The binder covered a surface of the target formed by a helix, a short basic helical turn, the edge of a strand and the neighbouring loops. The target was an RNA-binding protein KhpB N-terminal domain-containing protein from unclassified Candidatus Omnitrophota, possibly represented by a single domain, and the binder was an antibody Fv. All structures and binding effects described here were predicted by computation, and none was measured.

Target sequence: MEDSKNNCPQSGKLTSVETEGKTPQEAIKKALSTLGVARREVEVKILSEEEKGLFGMEGARPAKVRVTLRKNKKA

Starting design: VH: EVQLQESGPSLVKPSQTLSLTCSVTGDSKTGEAVNWIRKFPGNKLEYMGYIAQRGHTYYNPSLKSRISITRDTSKNQYYLQLNSVTTEDTATYYCAREDFILDKTYWGQGTTLTVSS VL: DVLMTQTPLSLPVSLGDQASISCRSSQSLIDDIGENQLEWYLQKPGQSPKLLIYKASNRASGVPDRFSGSGSGTDFTLKISRVEAEDLGVYYCFQTKTKLSTFGAGTKLELK

Predicted complex (target, then binder):
């Protein structure tokens, strides 16, 4: 059985996504779910880290990440 | 809760093809890859490969010429095929699935395969 | 390929002893967001591997606090503060940073 079809994660599908979360880890988990891939298949760039407002309340900013599928190379 | 169960033959002859099934039940299909791992006599573990949610695969280079991982999403079943087996392929075979939302890994109970004449 | 070296390979103990298991990787397991992609498993006879520690130092759900993981980069340690009979079995470190995830050779924790 030729398995090249199963080893082509970029074929016709989304290869990068930007997501937000309360933490970078939460944002990454959302991105992996959206892309349907494993953590080890992606590169992650933290675009901004989470910030809490004064006294931990209103004004907090979410963490934001860009998650991109690696090309067919080892990590 | 997610459960995995391996099934297949317990005995295969050298040069034949091993075929195993991992049946996944439970209420989540958002997990990451379904992985195959085997444990040799003497307790060495070997990572064999995975199939991701979107259908692509990665194989351990030491097995790449002989291994195939496929699935049937309508049955929530995942399949391991290993060609041209030898007695060195005698092992307990596990499927495992990470749940990256819950930070958990679910393992099947394992199925022992003997390769013998 | 990431080589994982565990020491010792066999660790005889008495119940109540502290146990310490070392794992060294051939390359850093720190990922692109600064987290160590290193797990510890226990496998008891006749059972599947059970996750104990993830990301080097986090206990998995239901794991007693006598288990602790530490280390970063290439050097990692699992400690058991007071060994109980249920802790006997084979311990594995496992790296998940690369597409080819790799196991250490295992450490058998056994009674003297």
């Amino acid at each position: 059985m030729e398995d090249s079809k199963n080893n082509c994660p970029q074929s016709g599908k989304l290869t990068s996504v930007e997501t937000e979360g309360k933490t970078p880890q939460e944002a990454i988990k959302k991105a992996l779910s959206t892309l349907g891939v494993a953590r080890r298949e992606v590169e992650v760039k933290i675009l901004s880290e989470e910030e809490k407002g004064l006294f931990g309340m209103e004004g907090a900013r979410p963490a934001k990440v860009r998650v991109t599928l690696r090309k067919n190379k080892k990590a | 809760e997610v459960q995995l169960q391996e099934s297949g033959p317990s005995l295969v002859k050298p040069s034949q093809t091993l075929s195993l099934t991992c049946s996944v039940t439970g209420d989540s299909k958002t997990g990451e890859a379904v992985n195959w791992i085997r444990k040799f006599p003497g307790n060495k573990l070997e990572y064999m490969g995975y199939i991701a949610q979107r259908g692509h695969t990665y194989y351990n280079p030491s097995l790449k010429s002989r291994i195939s991982i496929t699935r049937d999403t309508s049955k929530n079943q995942y399949y391991l095929q290993l060609n041209s087996v030898t007695t060195e392929d005698t092992a307990t075979y596990y499927c495992a699935r990470e749940d990256f939302i819950l930070d958990k890994t679910y393992w099947g109970q394992g199925t022992t395969l003997t390769v013998s004449s | 390929d990431v080589l994982m070296t565990q020491t010792p390979l066999s660790l005889p103990v008495s119940l109540g002893d502290q146990a310490s298991i070392s794992c060294r990787s051939s390359q850093s397991l720190i990922d692109d967001i600064g987290e160590n992609q290193l797990e510890w498993y226990l496998q008891k006879p006749g059972q599947s591997p059970k996750l104990l520690i993830y990301k080097a130092s986090n206990r998995a759900s239901g794991v007693p606090d006598r288990f602790s993981g530490s280390g970063s980069g290439t050097d990692f340690t699992l400690k058991i503060s007071r060994v109980e009979a249920e802790d006997l079995g084979v311990y594995y470190c496992f790296q998940t940073k690369t597409k080819l995830s790799t196991f250490g050779a295992g450490t058998k924790l056994e009674l003297k």

Binder residues carry the prefix H: (heavy chain) or L: (light chain) and are numbered sequentially along each chain; residues without a prefix belong to the target. Each variant was built on, and compared with, the best design up to that point, termed the current lead.

With L:Ser101Lys, the complex was predicted to be far more loosely bound. The serine, in CDR-L3, had only grazed Arg40, and the lysine variant could not be placed reliably on the target. A long, positively charged side chain beside that arginine may have caused repulsion or crowding. The starting design remained the lead.

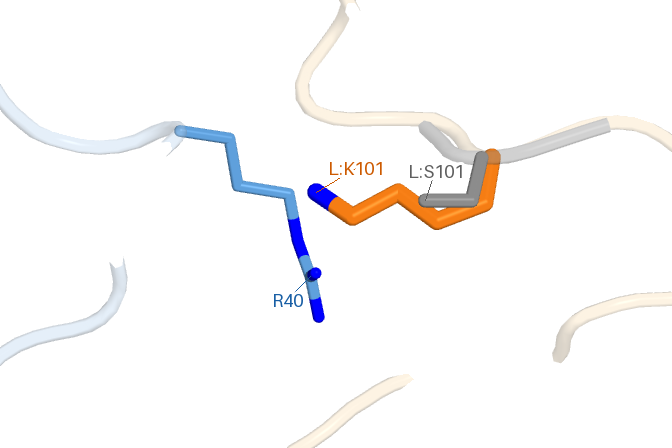
L:Ser101Lys laid onto the earlier pose near Arg40, with the old side chain in gray, the new one in orange and target residues in blue. These views use one predicted model apiece and draw its polar contacts as dashes; some don't hold up in repeat predictions, and the text doesn't count them.

For the H:Arg54Leu variant, the predicted strength of binding shrank sharply. This CDR-H2 arginine had lain against Lys13, Gly36 and Val37, hydrogen-bonded to the backbone of Leu14 and Leu35, and formed a main-chain hydrogen bond with Gly36. No dependable binding mode emerged with leucine, whose side chain cannot donate hydrogen bonds and so presumably could not hold these loops. It was discarded.

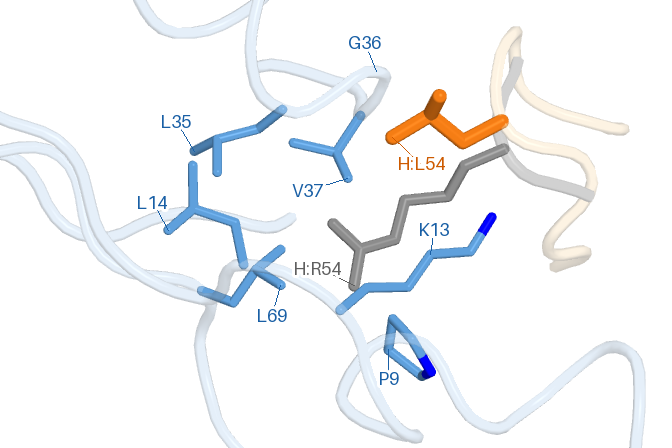
H:Arg54Leu laid onto the earlier pose, with Lys13, Leu14, Leu35, Gly36 and Val37.

Carrying L:Lys99Arg, the modelled complex appeared more stable than that of the current lead. The CDR-L3 lysine had packed against Glu41, whereas the arginine only brushed Arg40, Glu41 and Asn72, and H:Arg54 lost its packing on Val37. These contacts did not account for the gain. The variant became the lead.

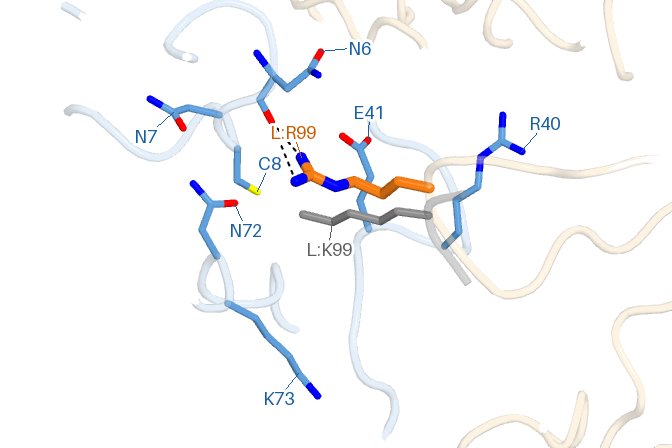
L:Lys99Arg with nearby target residues, including Arg40, Glu41 and Asn72.

With H:Tyr50Glu + L:Ile33Val, the complex was computed to be more loosely bound. The CDR-H2 tyrosine had rested on Arg40 and Glu41 and hydrogen-bonded to the latter. Glutamate formed a salt bridge with Arg40 but brought its negative charge close to Glu41. In CDR-L1, valine retained the isoleucine's contacts with Ile28, Val44 and Ile46. The glutamate thus seemed the likelier cause, although the two substitutions were not separated, and neither was kept.

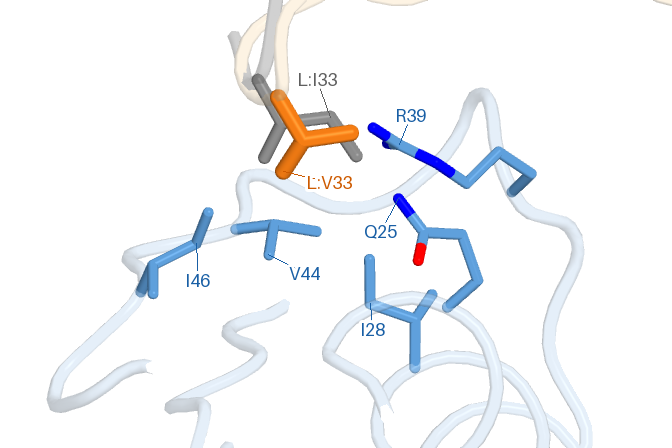
L:Ile33Val beside Ile28, Val44 and Ile46.

For the L:Asp32Leu variant, predicted binding weakened greatly. In the current lead, this CDR-L1 aspartate formed salt bridges with Arg39 and Arg70, packed against Glu43 and Val44, and hydrogen-bonded to the Val44 backbone. Leucine offers neither the charge nor a side-chain acceptor for the strand edge, which probably explains why the variant found no convincing position on the target. Aspartate was retained.

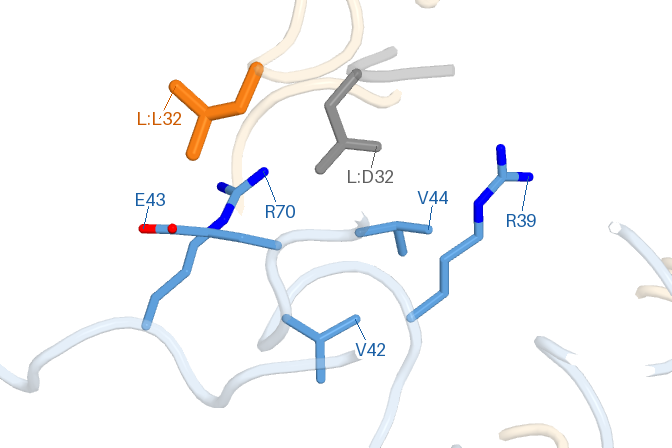
L:Asp32Leu with Arg39, Glu43, Val44 and Arg70.

Carrying H:Glu32Gln + H:Ala52Asn, the complex was predicted to be more stable than that of the current lead. The CDR-H1 glutamate had made no persistent contact, whereas glutamine packed against Leu32 and Val37. In CDR-H2, an alanine that scarcely reached Gly36 gave way to an asparagine that packed on Val37 and hydrogen-bonded to Glu41. H:Arg54 regained Val37, while H:His56 lost its contacts with Val37 and Glu41. Neutral amides plausibly suited this partly hydrophobic patch, but their individual contributions were unresolved. Both were carried forward.

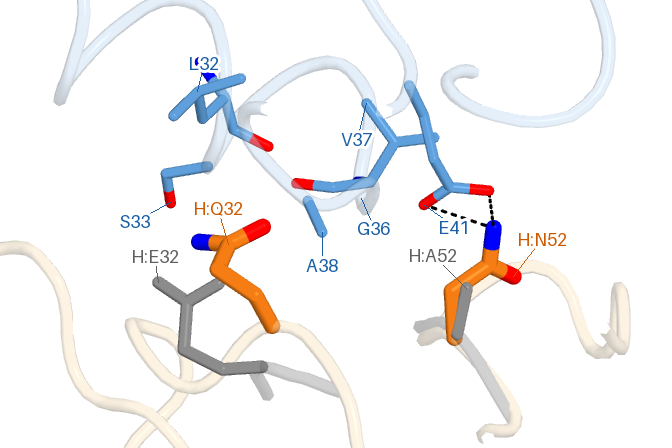
H:Glu32Gln + H:Ala52Asn near Leu32, Gly36, Val37 and Glu41, with the old binder laid onto the new pose.

With L:Gln37Trp + L:Ala60Asp, the modelled complex seemed about as tightly bound as before. Tryptophan in CDR-L1 packed against Arg39, which the glutamine had not engaged, and L:Asp31 also gained packing there. The CDR-L2 position made no lasting contact as either alanine or aspartate. H:Gln32 lost Val37, and a backbone hydrogen bond to Lys29 passed from H:Phe100 to H:Ile101. Gains and losses may have balanced, and the pair was not adopted.

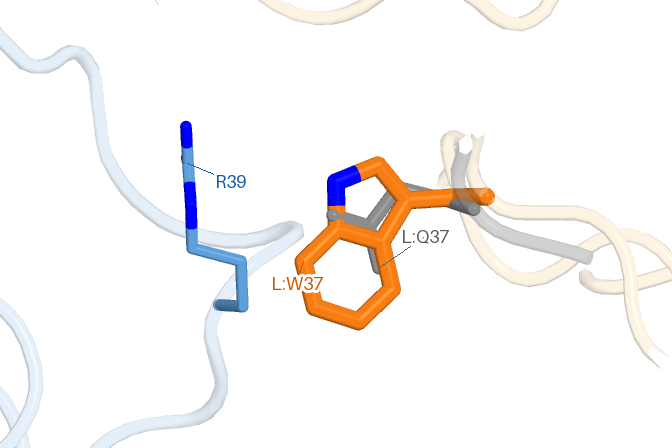
L:Gln37Trp beside Arg39.

For the H:Phe100Tyr variant, the computed strength of binding persisted. The CDR-H3 phenylalanine had packed on Leu32 and Ala38 and made a backbone hydrogen bond to Lys29. Tyrosine kept the packing and extended it to Arg39, but lacked the hydrogen bond. Either ring apparently covered this patch adequately, and the lead was unchanged.

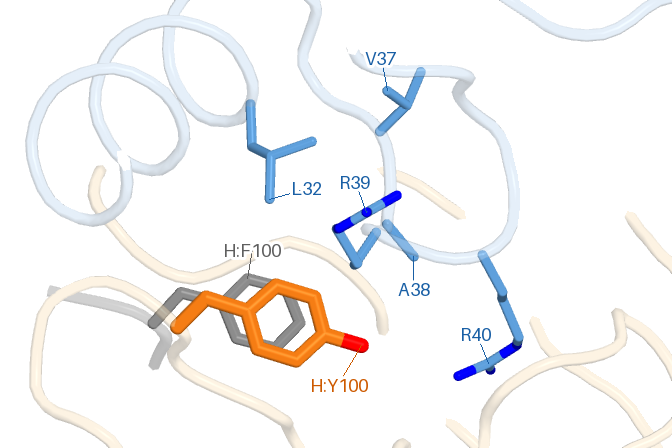
H:Phe100Tyr with Leu32, Ala38 and Arg39.

Carrying H:Tyr50Arg, the predicted complex appeared less stable than that of the current lead. Arginine replaced the tyrosine's hydrogen bond to Glu41 with a salt bridge, but packed against the like-charged Arg40. This mirrored the glutamate substitution: beside two adjacent, oppositely charged target residues, either charge attracts one and repels the other. Tyrosine, which probably avoided this conflict by being neutral, was retained.

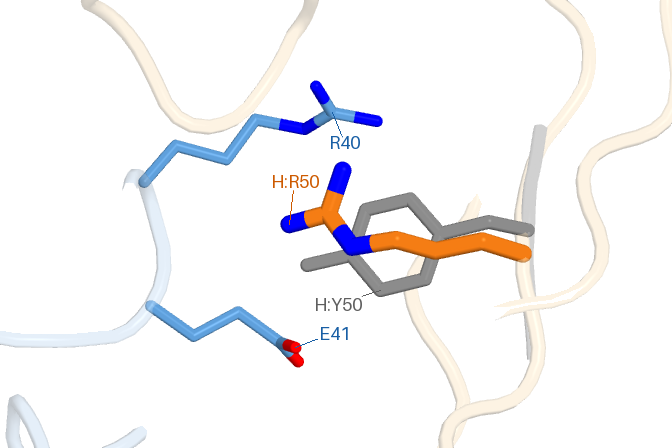
H:Tyr50Arg beside Arg40 and Glu41.

With H:Gln32Tyr, the complex was predicted to be just about as tightly bound. Tyrosine preserved the glutamine's packing on Leu32 and exchanged Val37 for Ser33. Elsewhere, H:Asn52 gained packing on Glu41 and L:Arg99 a hydrogen bond to Asn72. The position seemed to tolerate either uncharged residue, and glutamine stayed.

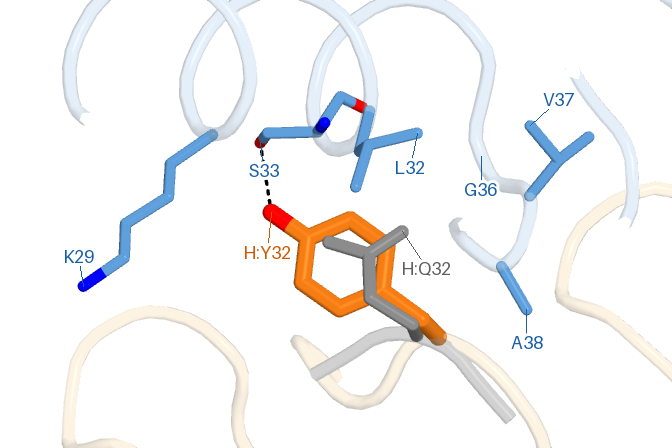
H:Gln32Tyr with Leu32, Ser33 and Val37.

For the H:Phe100Tyr + L:Ile30Leu variant, the predicted strength of binding held level. Tyrosine again added Arg39 to the contacts with Leu32 and Ala38 and lacked the backbone bond to Lys29. Neither isoleucine nor leucine at the CDR-L1 position engaged the target consistently. The result matched that of the tyrosine alone, and neither substitution was kept.

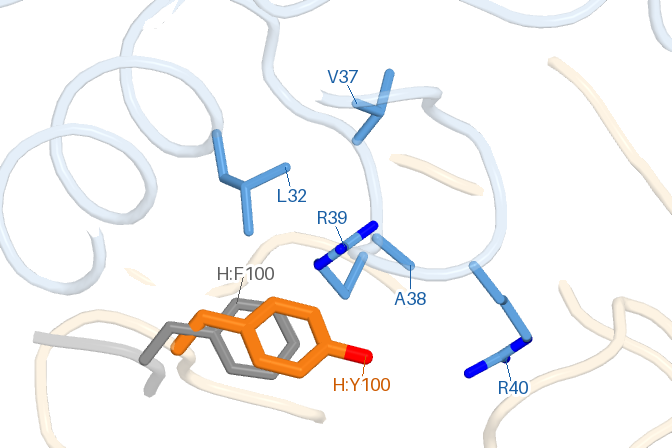
H:Phe100Tyr, from the double variant, with Leu32, Ala38 and Arg39.

Carrying H:Val34Trp + L:Gln37Trp, the modelled complex appeared more stable than that of the current lead. L:Trp37 again lay against Arg39, an arrangement suited to a cation–π interaction, while the CDR-H1 position made no sustained target contact before or after. L:Asp31 gained packing on Arg39, L:Arg99 hydrogen-bonded to the Arg70 backbone, the Lys29 bond moved to H:Ile101, and L:Glu35 lost Gln25. Because L:Gln37Trp had brought no gain alongside L:Ala60Asp, H:Trp34 may have helped indirectly, perhaps by shaping the loops, but neither tryptophan was tested alone. Both entered the lead.

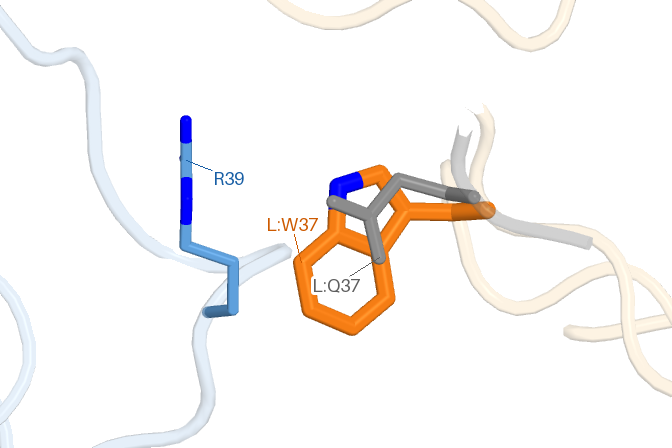
L:Gln37Trp, from the double tryptophan variant, beside Arg39.

With L:Ser101Pro, the complex was computed to be about as tightly bound. Proline packed against Arg40, which serine had merely skimmed, while L:Arg99 lost its bond to the Arg70 backbone. Taken with the lysine result, this suggested room for a compact, uncharged residue. Serine was retained.

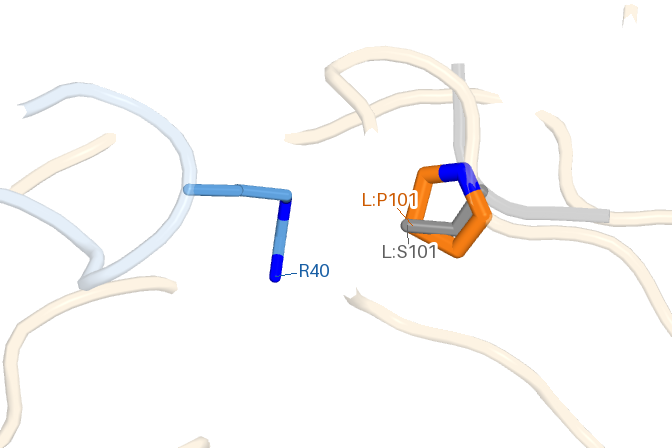
L:Ser101Pro beside Arg40.

For the L:Arg99Asn variant, predicted binding was essentially maintained. The arginine had hydrogen-bonded to Asn72 and the Arg70 backbone, whereas asparagine made only glancing contact with Arg40 and Glu41. Those bonds therefore seemed dispensable, and the earlier advantage of arginine over lysine remained unexplained. The lead was unchanged.

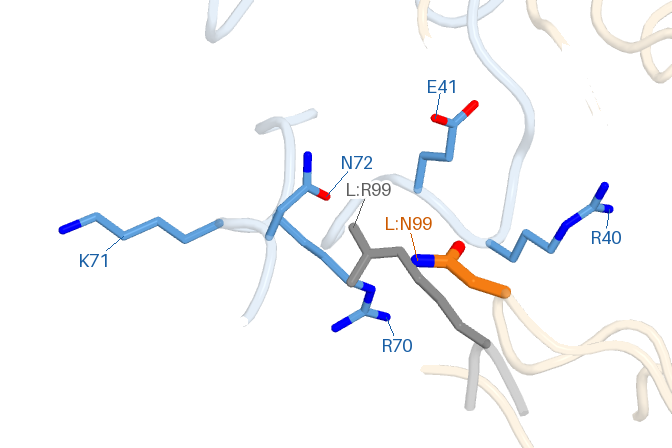
L:Arg99Asn with Arg40, Glu41, Arg70 and Asn72.

Carrying H:Arg54Tyr, the complex was predicted to be much less stable than that of the current lead. The arginine had hydrogen-bonded to the backbone of Gly12, Leu14, Leu35 and Gly36, whereas tyrosine only packed against Pro9 and Leu35. The binder shifted, losing the L:Asp32 salt bridge to Arg39 and the L:Ile33 contact with Val44. As with leucine, the missing guanidinium group, able to bond several backbone carbonyls at once, was the probable cause. The variant was discarded.

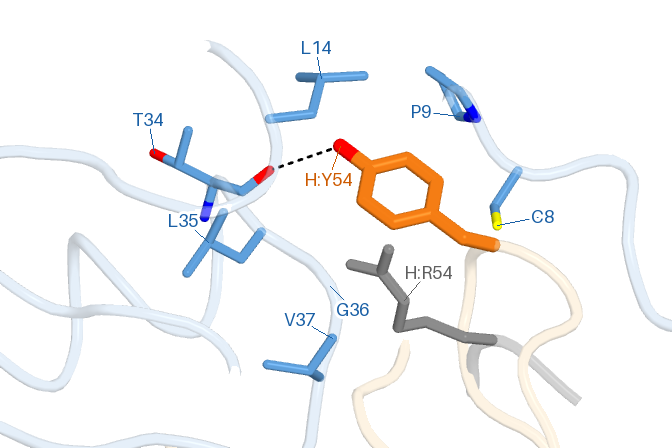
H:Arg54Tyr with Pro9, Leu14, Leu35, Gly36 and Val37.

The best design overall carried H:Glu32Gln + H:Val34Trp + H:Ala52Asn + L:Gln37Trp + L:Lys99Arg. It was predicted to bind far better than the starting design, with a confidently modelled interface.

Final design: VH: EVQLQESGPSLVKPSQTLSLTCSVTGDSKTGQAWNWIRKFPGNKLEYMGYINQRGHTYYNPSLKSRISITRDTSKNQYYLQLNSVTTEDTATYYCAREDFILDKTYWGQGTTLTVSS VL: DVLMTQTPLSLPVSLGDQASISCRSSQSLIDDIGENWLEWYLQKPGQSPKLLIYKASNRASGVPDRFSGSGSGTDFTLKISRVEAEDLGVYYCFQTKTRLSTFGAGTKLELK

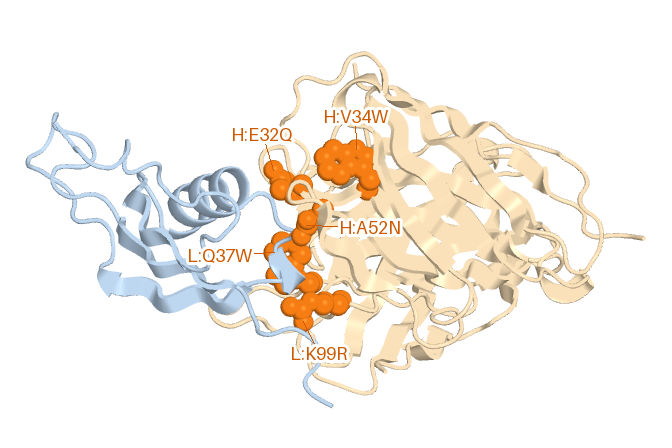
The whole final complex, with the target in pale blue, the binder in pale orange and side chains that differ from the start as orange spheres.

Overall, the predictions favored two polar anchors: H:Arg54 against the backbone of Gly12, Leu14, Leu35 and Gly36, and L:Asp32 against Arg39 and the Val44 backbone. Between them, Arg40 and Glu41 were best met by neutral H:Tyr50, with H:Asn35, H:Tyr47 and H:Glu98 also bonding to Arg40 and H:Asn52 to Glu41. The Leu32 patch accepted phenylalanine or tyrosine at H:100 and glutamine or tyrosine at H:32. Aliphatic L:Ile33 covered Ile28, Val44 and Ile46, and H:Asp103 paired with Lys29. Tryptophans at H:34 and L:37 were favored as a pair, and L:99 accommodated arginine or asparagine. The predictions disfavored leucine at either anchor, tyrosine at H:54, a charge of either sign at H:50, and lysine at L:101 beside Arg40.